User: The target is a putative gamma-glutamylcyclotransferase from Cellvibrionales, possibly one domain of it: MQAIFLYGSLMDTEIRRHVFADTVSPGQVRPAVARDHRTLTYPGETFPILVPQPGGLVQGEVLLSPNSEALARMAFYEGDEYGMAALNIELENGQQLTAHYNQASNEELPVTEPWCFHQWQRSERDTLVEMCRQYMHRCWGKMSVLEADAVWQELQSLRA

The starting binder is a nanobody: QVQLQESGGGLVQAGGSLRLSCTTSGLTSSIVAFSWFRQAPGEEREFVGAIYRFTGATDYADSVKGRFTISRDNAKNTFYLQMNSLKTEDTAVYYCAAIERPIAGPSSSRYYWGQGTQVTVSS

Where do they meet?

Advisor: The nanobody's CDR3 lies among the target's aromatic Tyr42, Phe47, Tyr82 and Trp152 and acidic Glu45, Glu81 and Asp149. CDR1 and CDR2 both reach target Leu146. Numbering is sequential along each chain, without an antibody scheme. All structures and binding effects here are computed, not measured.

User: What does Y52G do? In CDR2, Tyr52 rests against target Leu146.

Advisor: It brings a large predicted loss, with no reliable pose. Removing the ring probably leaves a gap beside the leucine.

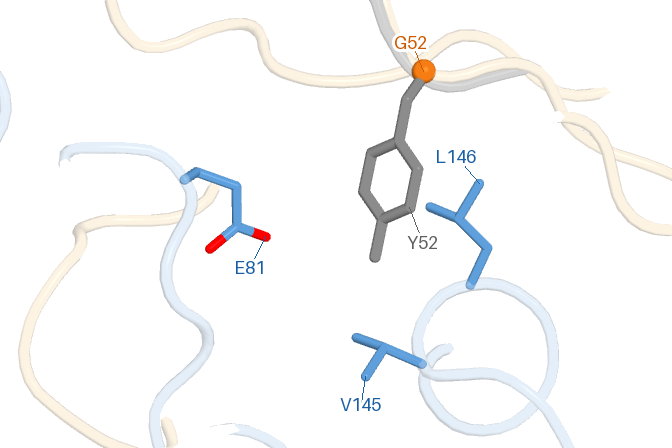
Y52G overlaid on the earlier pose near target Glu81 and Leu146, with the old side chain gray, the new residue orange and the target's residues blue. Here and below, any dashes link polar atoms that lie close in one sampled model; a bond that most other predictions lack is treated as absent in the text.

User: What about S30M, S109V and Y111V together? Ser30 has a backbone hydrogen bond with target Tyr82, while Ser109 and Tyr111 hydrogen-bond to target Asp149.

Advisor: The calculation strongly disfavors this mutant and cannot place it confidently. Valines cannot replace the hydroxyl bonds to Asp149, though no single change can be blamed.

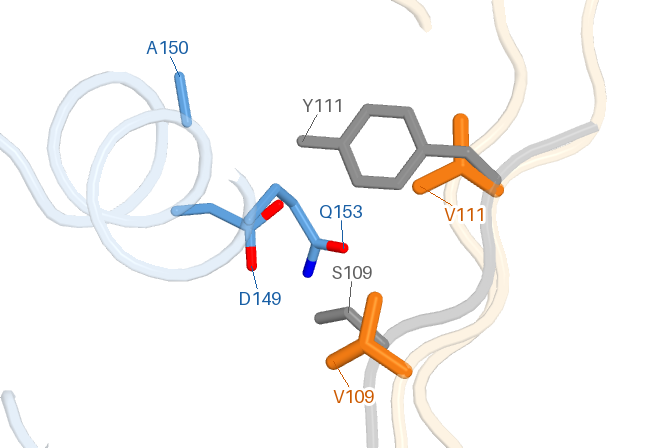
S109V and Y111V overlaid on the earlier pose near target Asp149 and Gln153.

User: And T28D, P102V and R110F? Thr28 has no steady contact, Pro102 meets target Tyr42 and Ser105, and Arg110 forms a salt bridge with target Glu45.

Advisor: This is a much poorer predicted binder, with an uncertain pose. Losing the salt bridge is one possible cause.

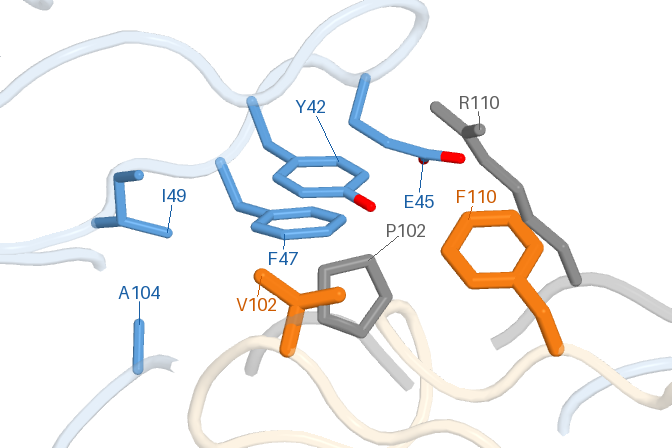
P102V and R110F near target Tyr42 and Glu45.

User: A33T changes a CDR1 alanine that touches target Leu146. What happens?

Advisor: The modelled interaction gets far weaker, and no dependable pose emerges. The space may be too tight for a branched side chain.

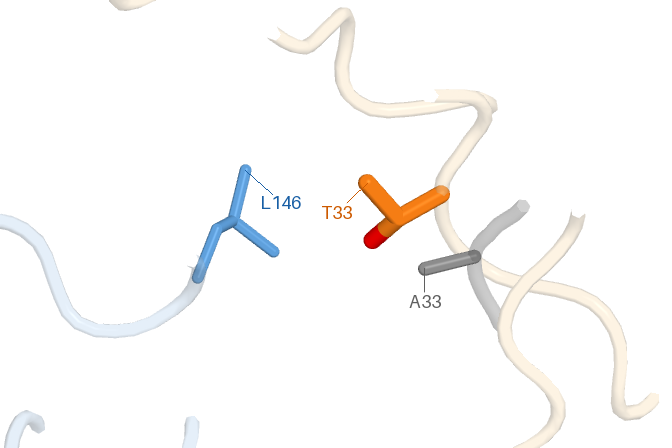
A33T beside target Leu146.

User: How does S108N fare? In CDR3, Ser108 sits against target Phe47.

Advisor: It is predicted to be deleterious, and its placement is unclear. A larger polar group may fit poorly against that ring.

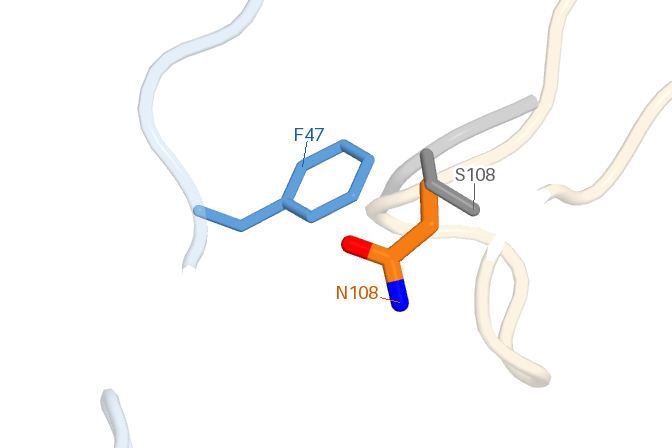
S108N beside target Phe47.

User: And G105S? Gly105 makes backbone hydrogen bonds with target Glu78 and Glu81.

Advisor: That gives a predicted loss, without a trustworthy pose. Such close backbone contact may need glycine's small size or flexibility.

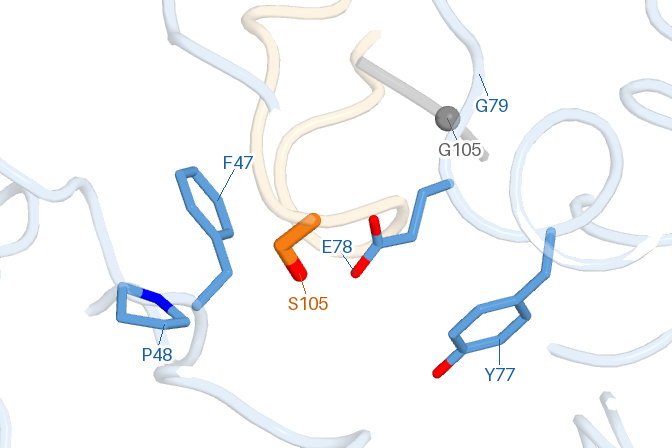
G105S overlaid on the earlier pose near target Tyr77, Glu78 and Gly79.

User: What of S30K, at the serine bonded to target Tyr82?

Advisor: It is predicted to be neutral, so the starting design remains the current lead. Lys30 only grazes target Tyr82, Ser105, Glu107 and Glu108, apparently forming no firm charge pair.

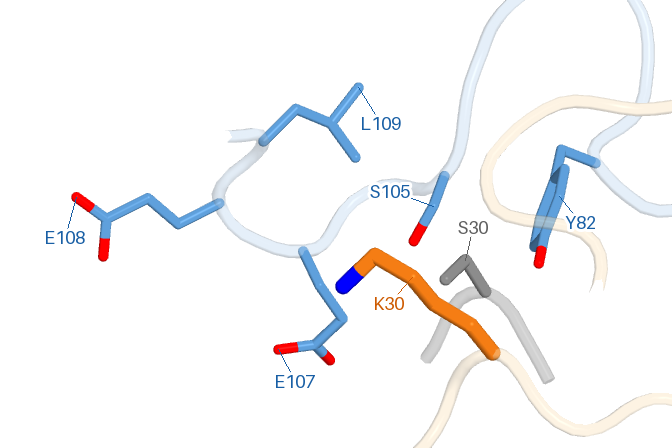
S30K near target Tyr82, Glu107 and Glu108.

User: Consider P102L, A104Y and S108F. The old residues touch target Tyr42, Gly79 and Phe47, respectively.

Advisor: The combination is disfavored by the calculation, which settles on no clear pose. So much added bulk may crowd CDR3.

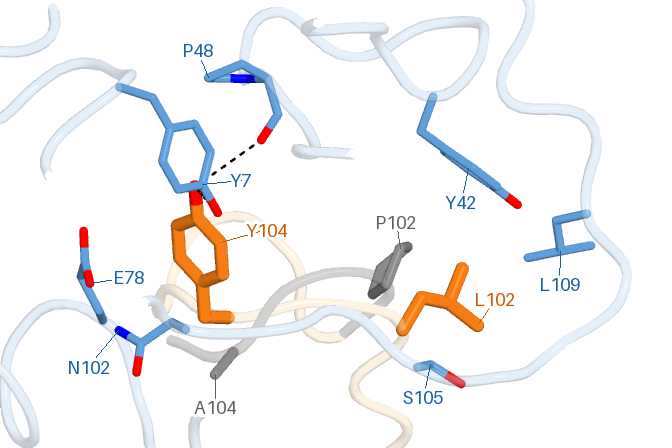
A104Y and P102L near target Tyr42, Glu78 and Asn102.

User: What does Y52R do to the tyrosine lying on target Leu146?

Advisor: It produces a large predicted gain and becomes the current lead. Arg52 forms a salt bridge with target Asp80, and binder Arg101 now also leans on target Glu81. A long, positive side chain seems to suit this acidic loop.

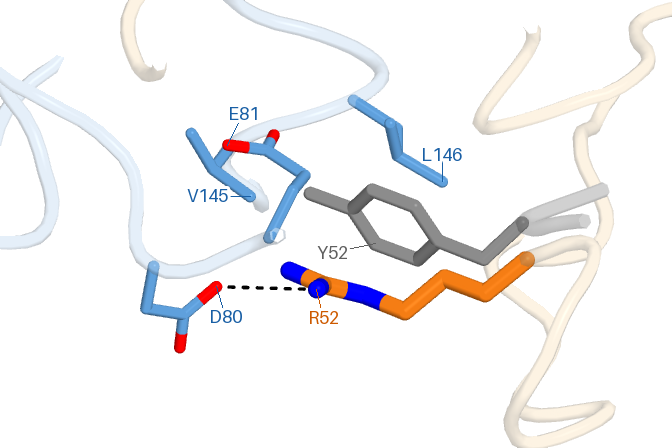
Y52R near target Asp80, Glu81 and Leu146.

User: And R52M, replacing that partner of target Asp80?

Advisor: The modelled interaction becomes much weaker. Met52 lies against target Leu146, while binder Ala33 loses its contact there. Methionine is long but neutral, which suggests that arginine's charge matters.

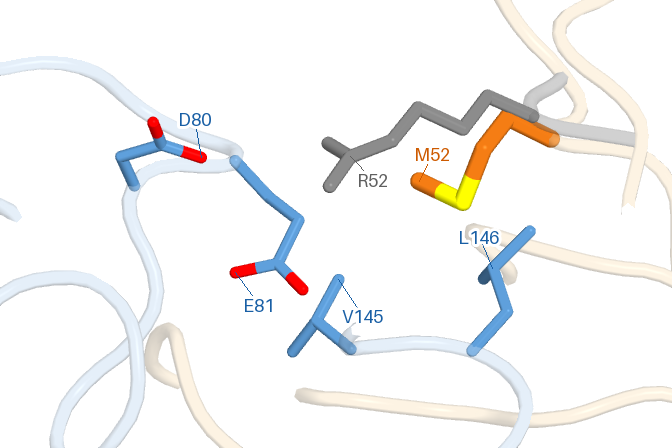
R52M near target Asp80 and Leu146.

User: How about S30W, R52Y and P102N? The old residues engage target Tyr82, Asp80 and Tyr42, respectively.

Advisor: The predicted loss is large and the pose unresolved. Giving up the Asp80 salt bridge probably contributes, though the other changes may too.

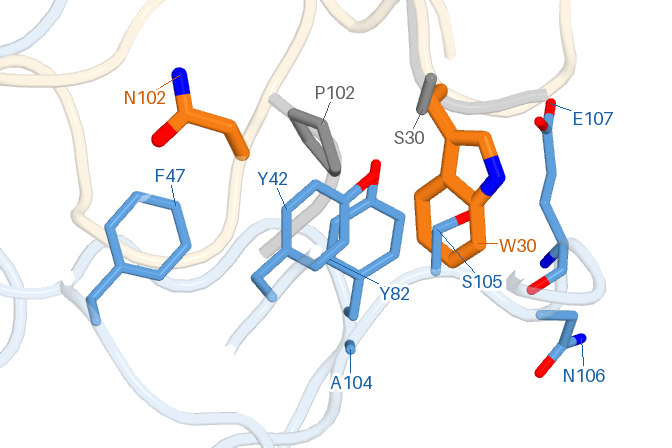
S30W and P102N overlaid on the earlier pose near target Tyr42 and Tyr82.

User: What about I103G? In CDR3, Ile103 contacts target Phe47 and Ala104.

Advisor: It is a better predicted binder and takes over as the current lead. Gly103 makes little contact itself, but its neighbors shift. Binder Ala104 moves from target Gly79 to Glu78, and binder Pro106 reaches target Tyr77 while losing a backbone bond to Trp152. Glycine may let the loop settle more comfortably.

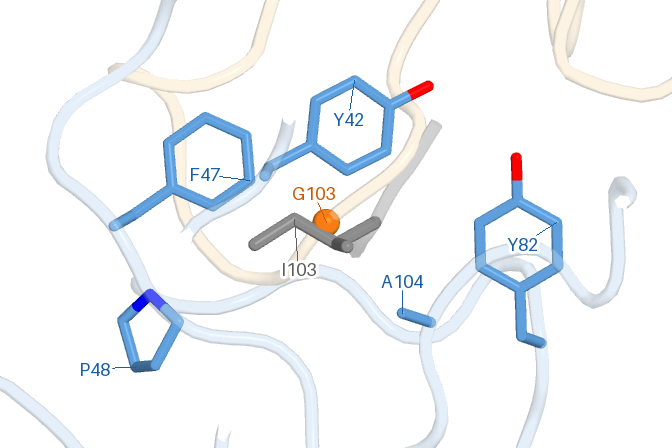
I103G near target Phe47 and Ala104.

User: And I31T, T55S and P102G? Ile31 and Thr55 lack steady contacts, while Pro102 touches target Tyr42 and Phe47 and bonds to Ser105.

Advisor: The calculation heavily disfavors the mutant, leaving its pose in doubt. Consecutive glycines might make CDR3 too floppy, but that change is not isolated.

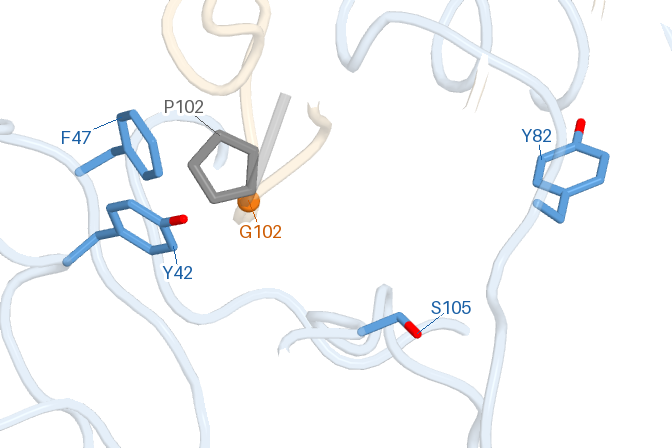
P102G near target Tyr42, Phe47 and Ser105.

User: What happens with V32I, P102L and S107E? Val32 touches target Glu81 and Tyr82, Pro102 target Tyr42 and Phe47, and Ser107 target Trp152.

Advisor: Together they are predicted to be beneficial, and all carry forward in the current lead. Ile32 keeps only the Glu81 contact, and Leu102 keeps both rings but loses the backbone bond to target Ser105. Binder Glu107 spans target Phe47, Leu128 and Trp152, and binder Arg101 gains a bond to target Glu78's backbone. Broader packing may explain it, though the credit cannot be divided.

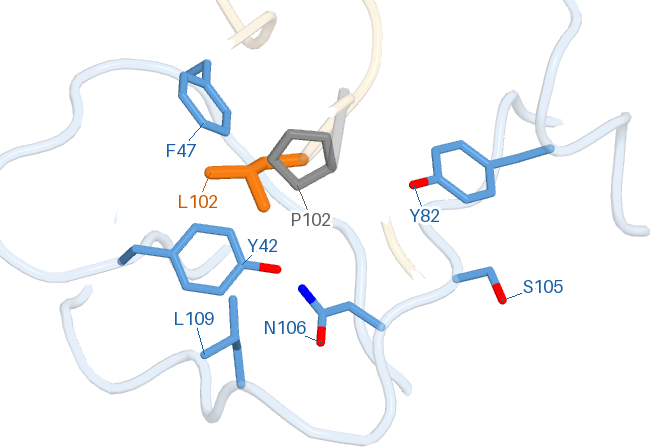
P102L near target Tyr42 and Phe47.

User: And S30D, G103R and P106G? Ser30 and Gly103 now only brush the target, while Pro106 nestles against its Tyr77, Tyr135 and Trp152.

Advisor: Predicted binding suffers a large loss, with no convincing pose. Removing proline from its aromatic pocket could hurt, as could crowding at 103.

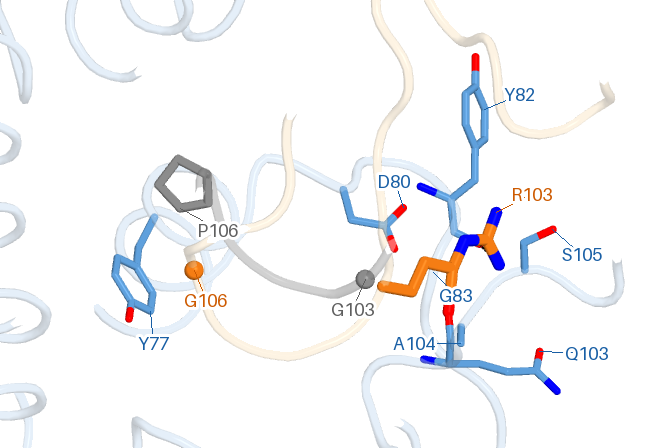
G103R and P106G near target Tyr77, Asp80 and Tyr82.

User: What does L102K do where leucine touches target Tyr42 and Phe47?

Advisor: The modelled interaction is essentially unchanged, and the current lead stays. Lys102 touches both rings, probably through its carbon chain, and restores the backbone bond to target Ser105. Losses elsewhere, including binder Glu107's contact with target Phe47, may offset that.

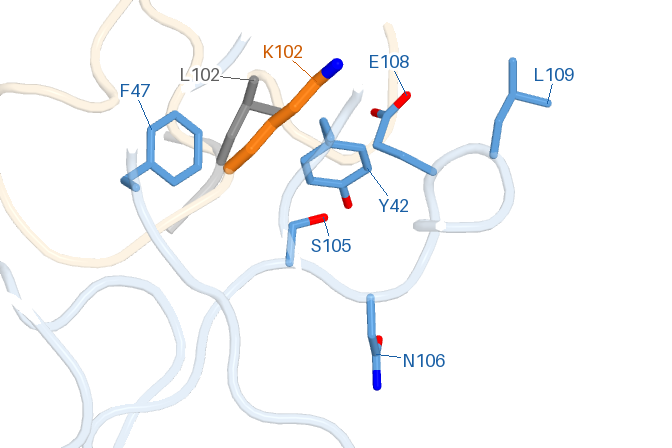
L102K near target Tyr42, Phe47 and Ser105.

User: How about Y111W? Tyr111 hydrogen-bonds to target Asp149 and lies against Gln153.

Advisor: This is a poorer predicted binder. Trp111 adds contact with target Ala150, but both it and binder Ser109 lack the hydrogen bond to Asp149. The bulky ring may disturb its neighbors.

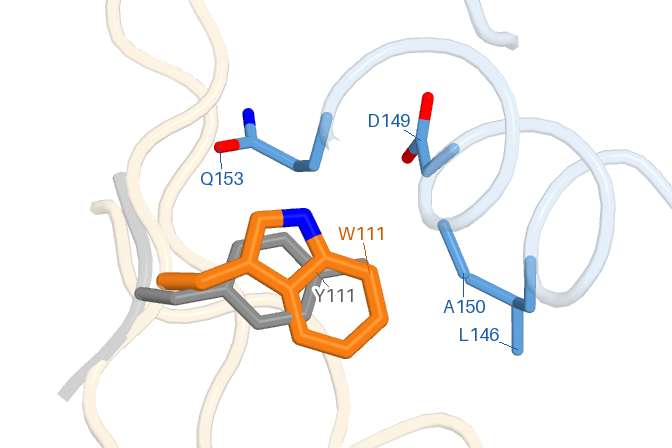
Y111W near target Asp149, Ala150 and Gln153.

User: And S30R, L102N and Y111I? Ser30 skims target Tyr82, Leu102 touches target Tyr42 and Phe47, and Tyr111 bonds to target Asp149.

Advisor: The set is predicted to be neutral and is not kept. Arg30 reaches target Leu109, and binder Asn102 retains both rings, adding a backbone hydrogen bond with Tyr42. Ile111 touches target Asp149, Ala150 and Gln153 without hydrogen bonding, so tyrosine's bond seems dispensable in this combination.

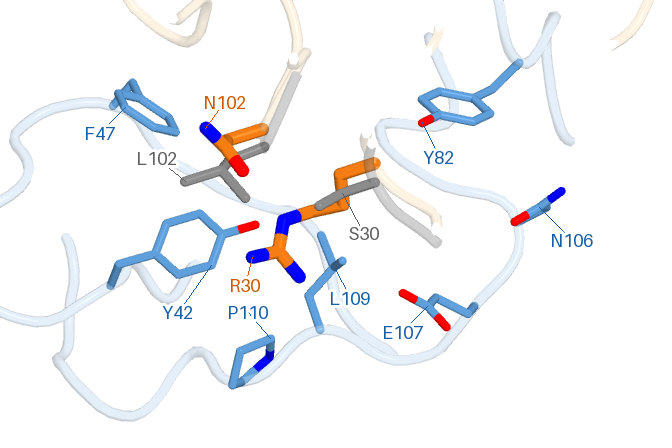
L102N and S30R near target Tyr42, Phe47 and Leu109.

User: Which design is best overall?

Advisor: The one carrying V32I, Y52R, P102L, I103G and S107E is a far better predicted binder than the start, with a confidently modelled interface: QVQLQESGGGLVQAGGSLRLSCTTSGLTSSIIAFSWFRQAPGEEREFVGAIRRFTGATDYADSVKGRFTISRDNAKNTFYLQMNSLKTEDTAVYYCAAIERLGAGPESSRYYWGQGTQVTVSS

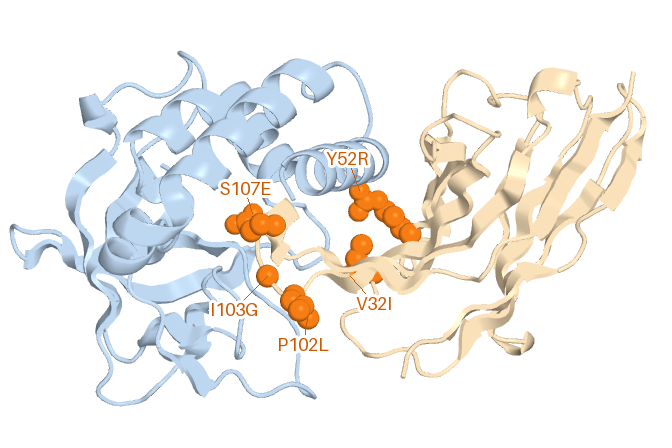
The final complex, with the target pale blue, the binder pale orange and the changed side chains as orange spheres.

User: What does this target want from a binder?

Advisor: The predictions favor positive side chains facing its acids: above all Arg52 at target Asp80, alongside Arg101 at Glu81 and Asp149, and Arg110 at Glu45. They favor small residues at binder positions 33, 103, 105 and 108, and retain Ser109 and Tyr111 as hydrogen-bond donors to target Asp149.

The target's aromatic rings are covered by binder Leu102, Pro106 and Glu107, although the last two, like Arg101, Ser109 and Arg110, are never varied alone. Position 102 also accepts lysine, as does position 30. The calculations argue against glycine or methionine at 52, threonine at 33, serine at 105, asparagine at 108 and tryptophan at 111.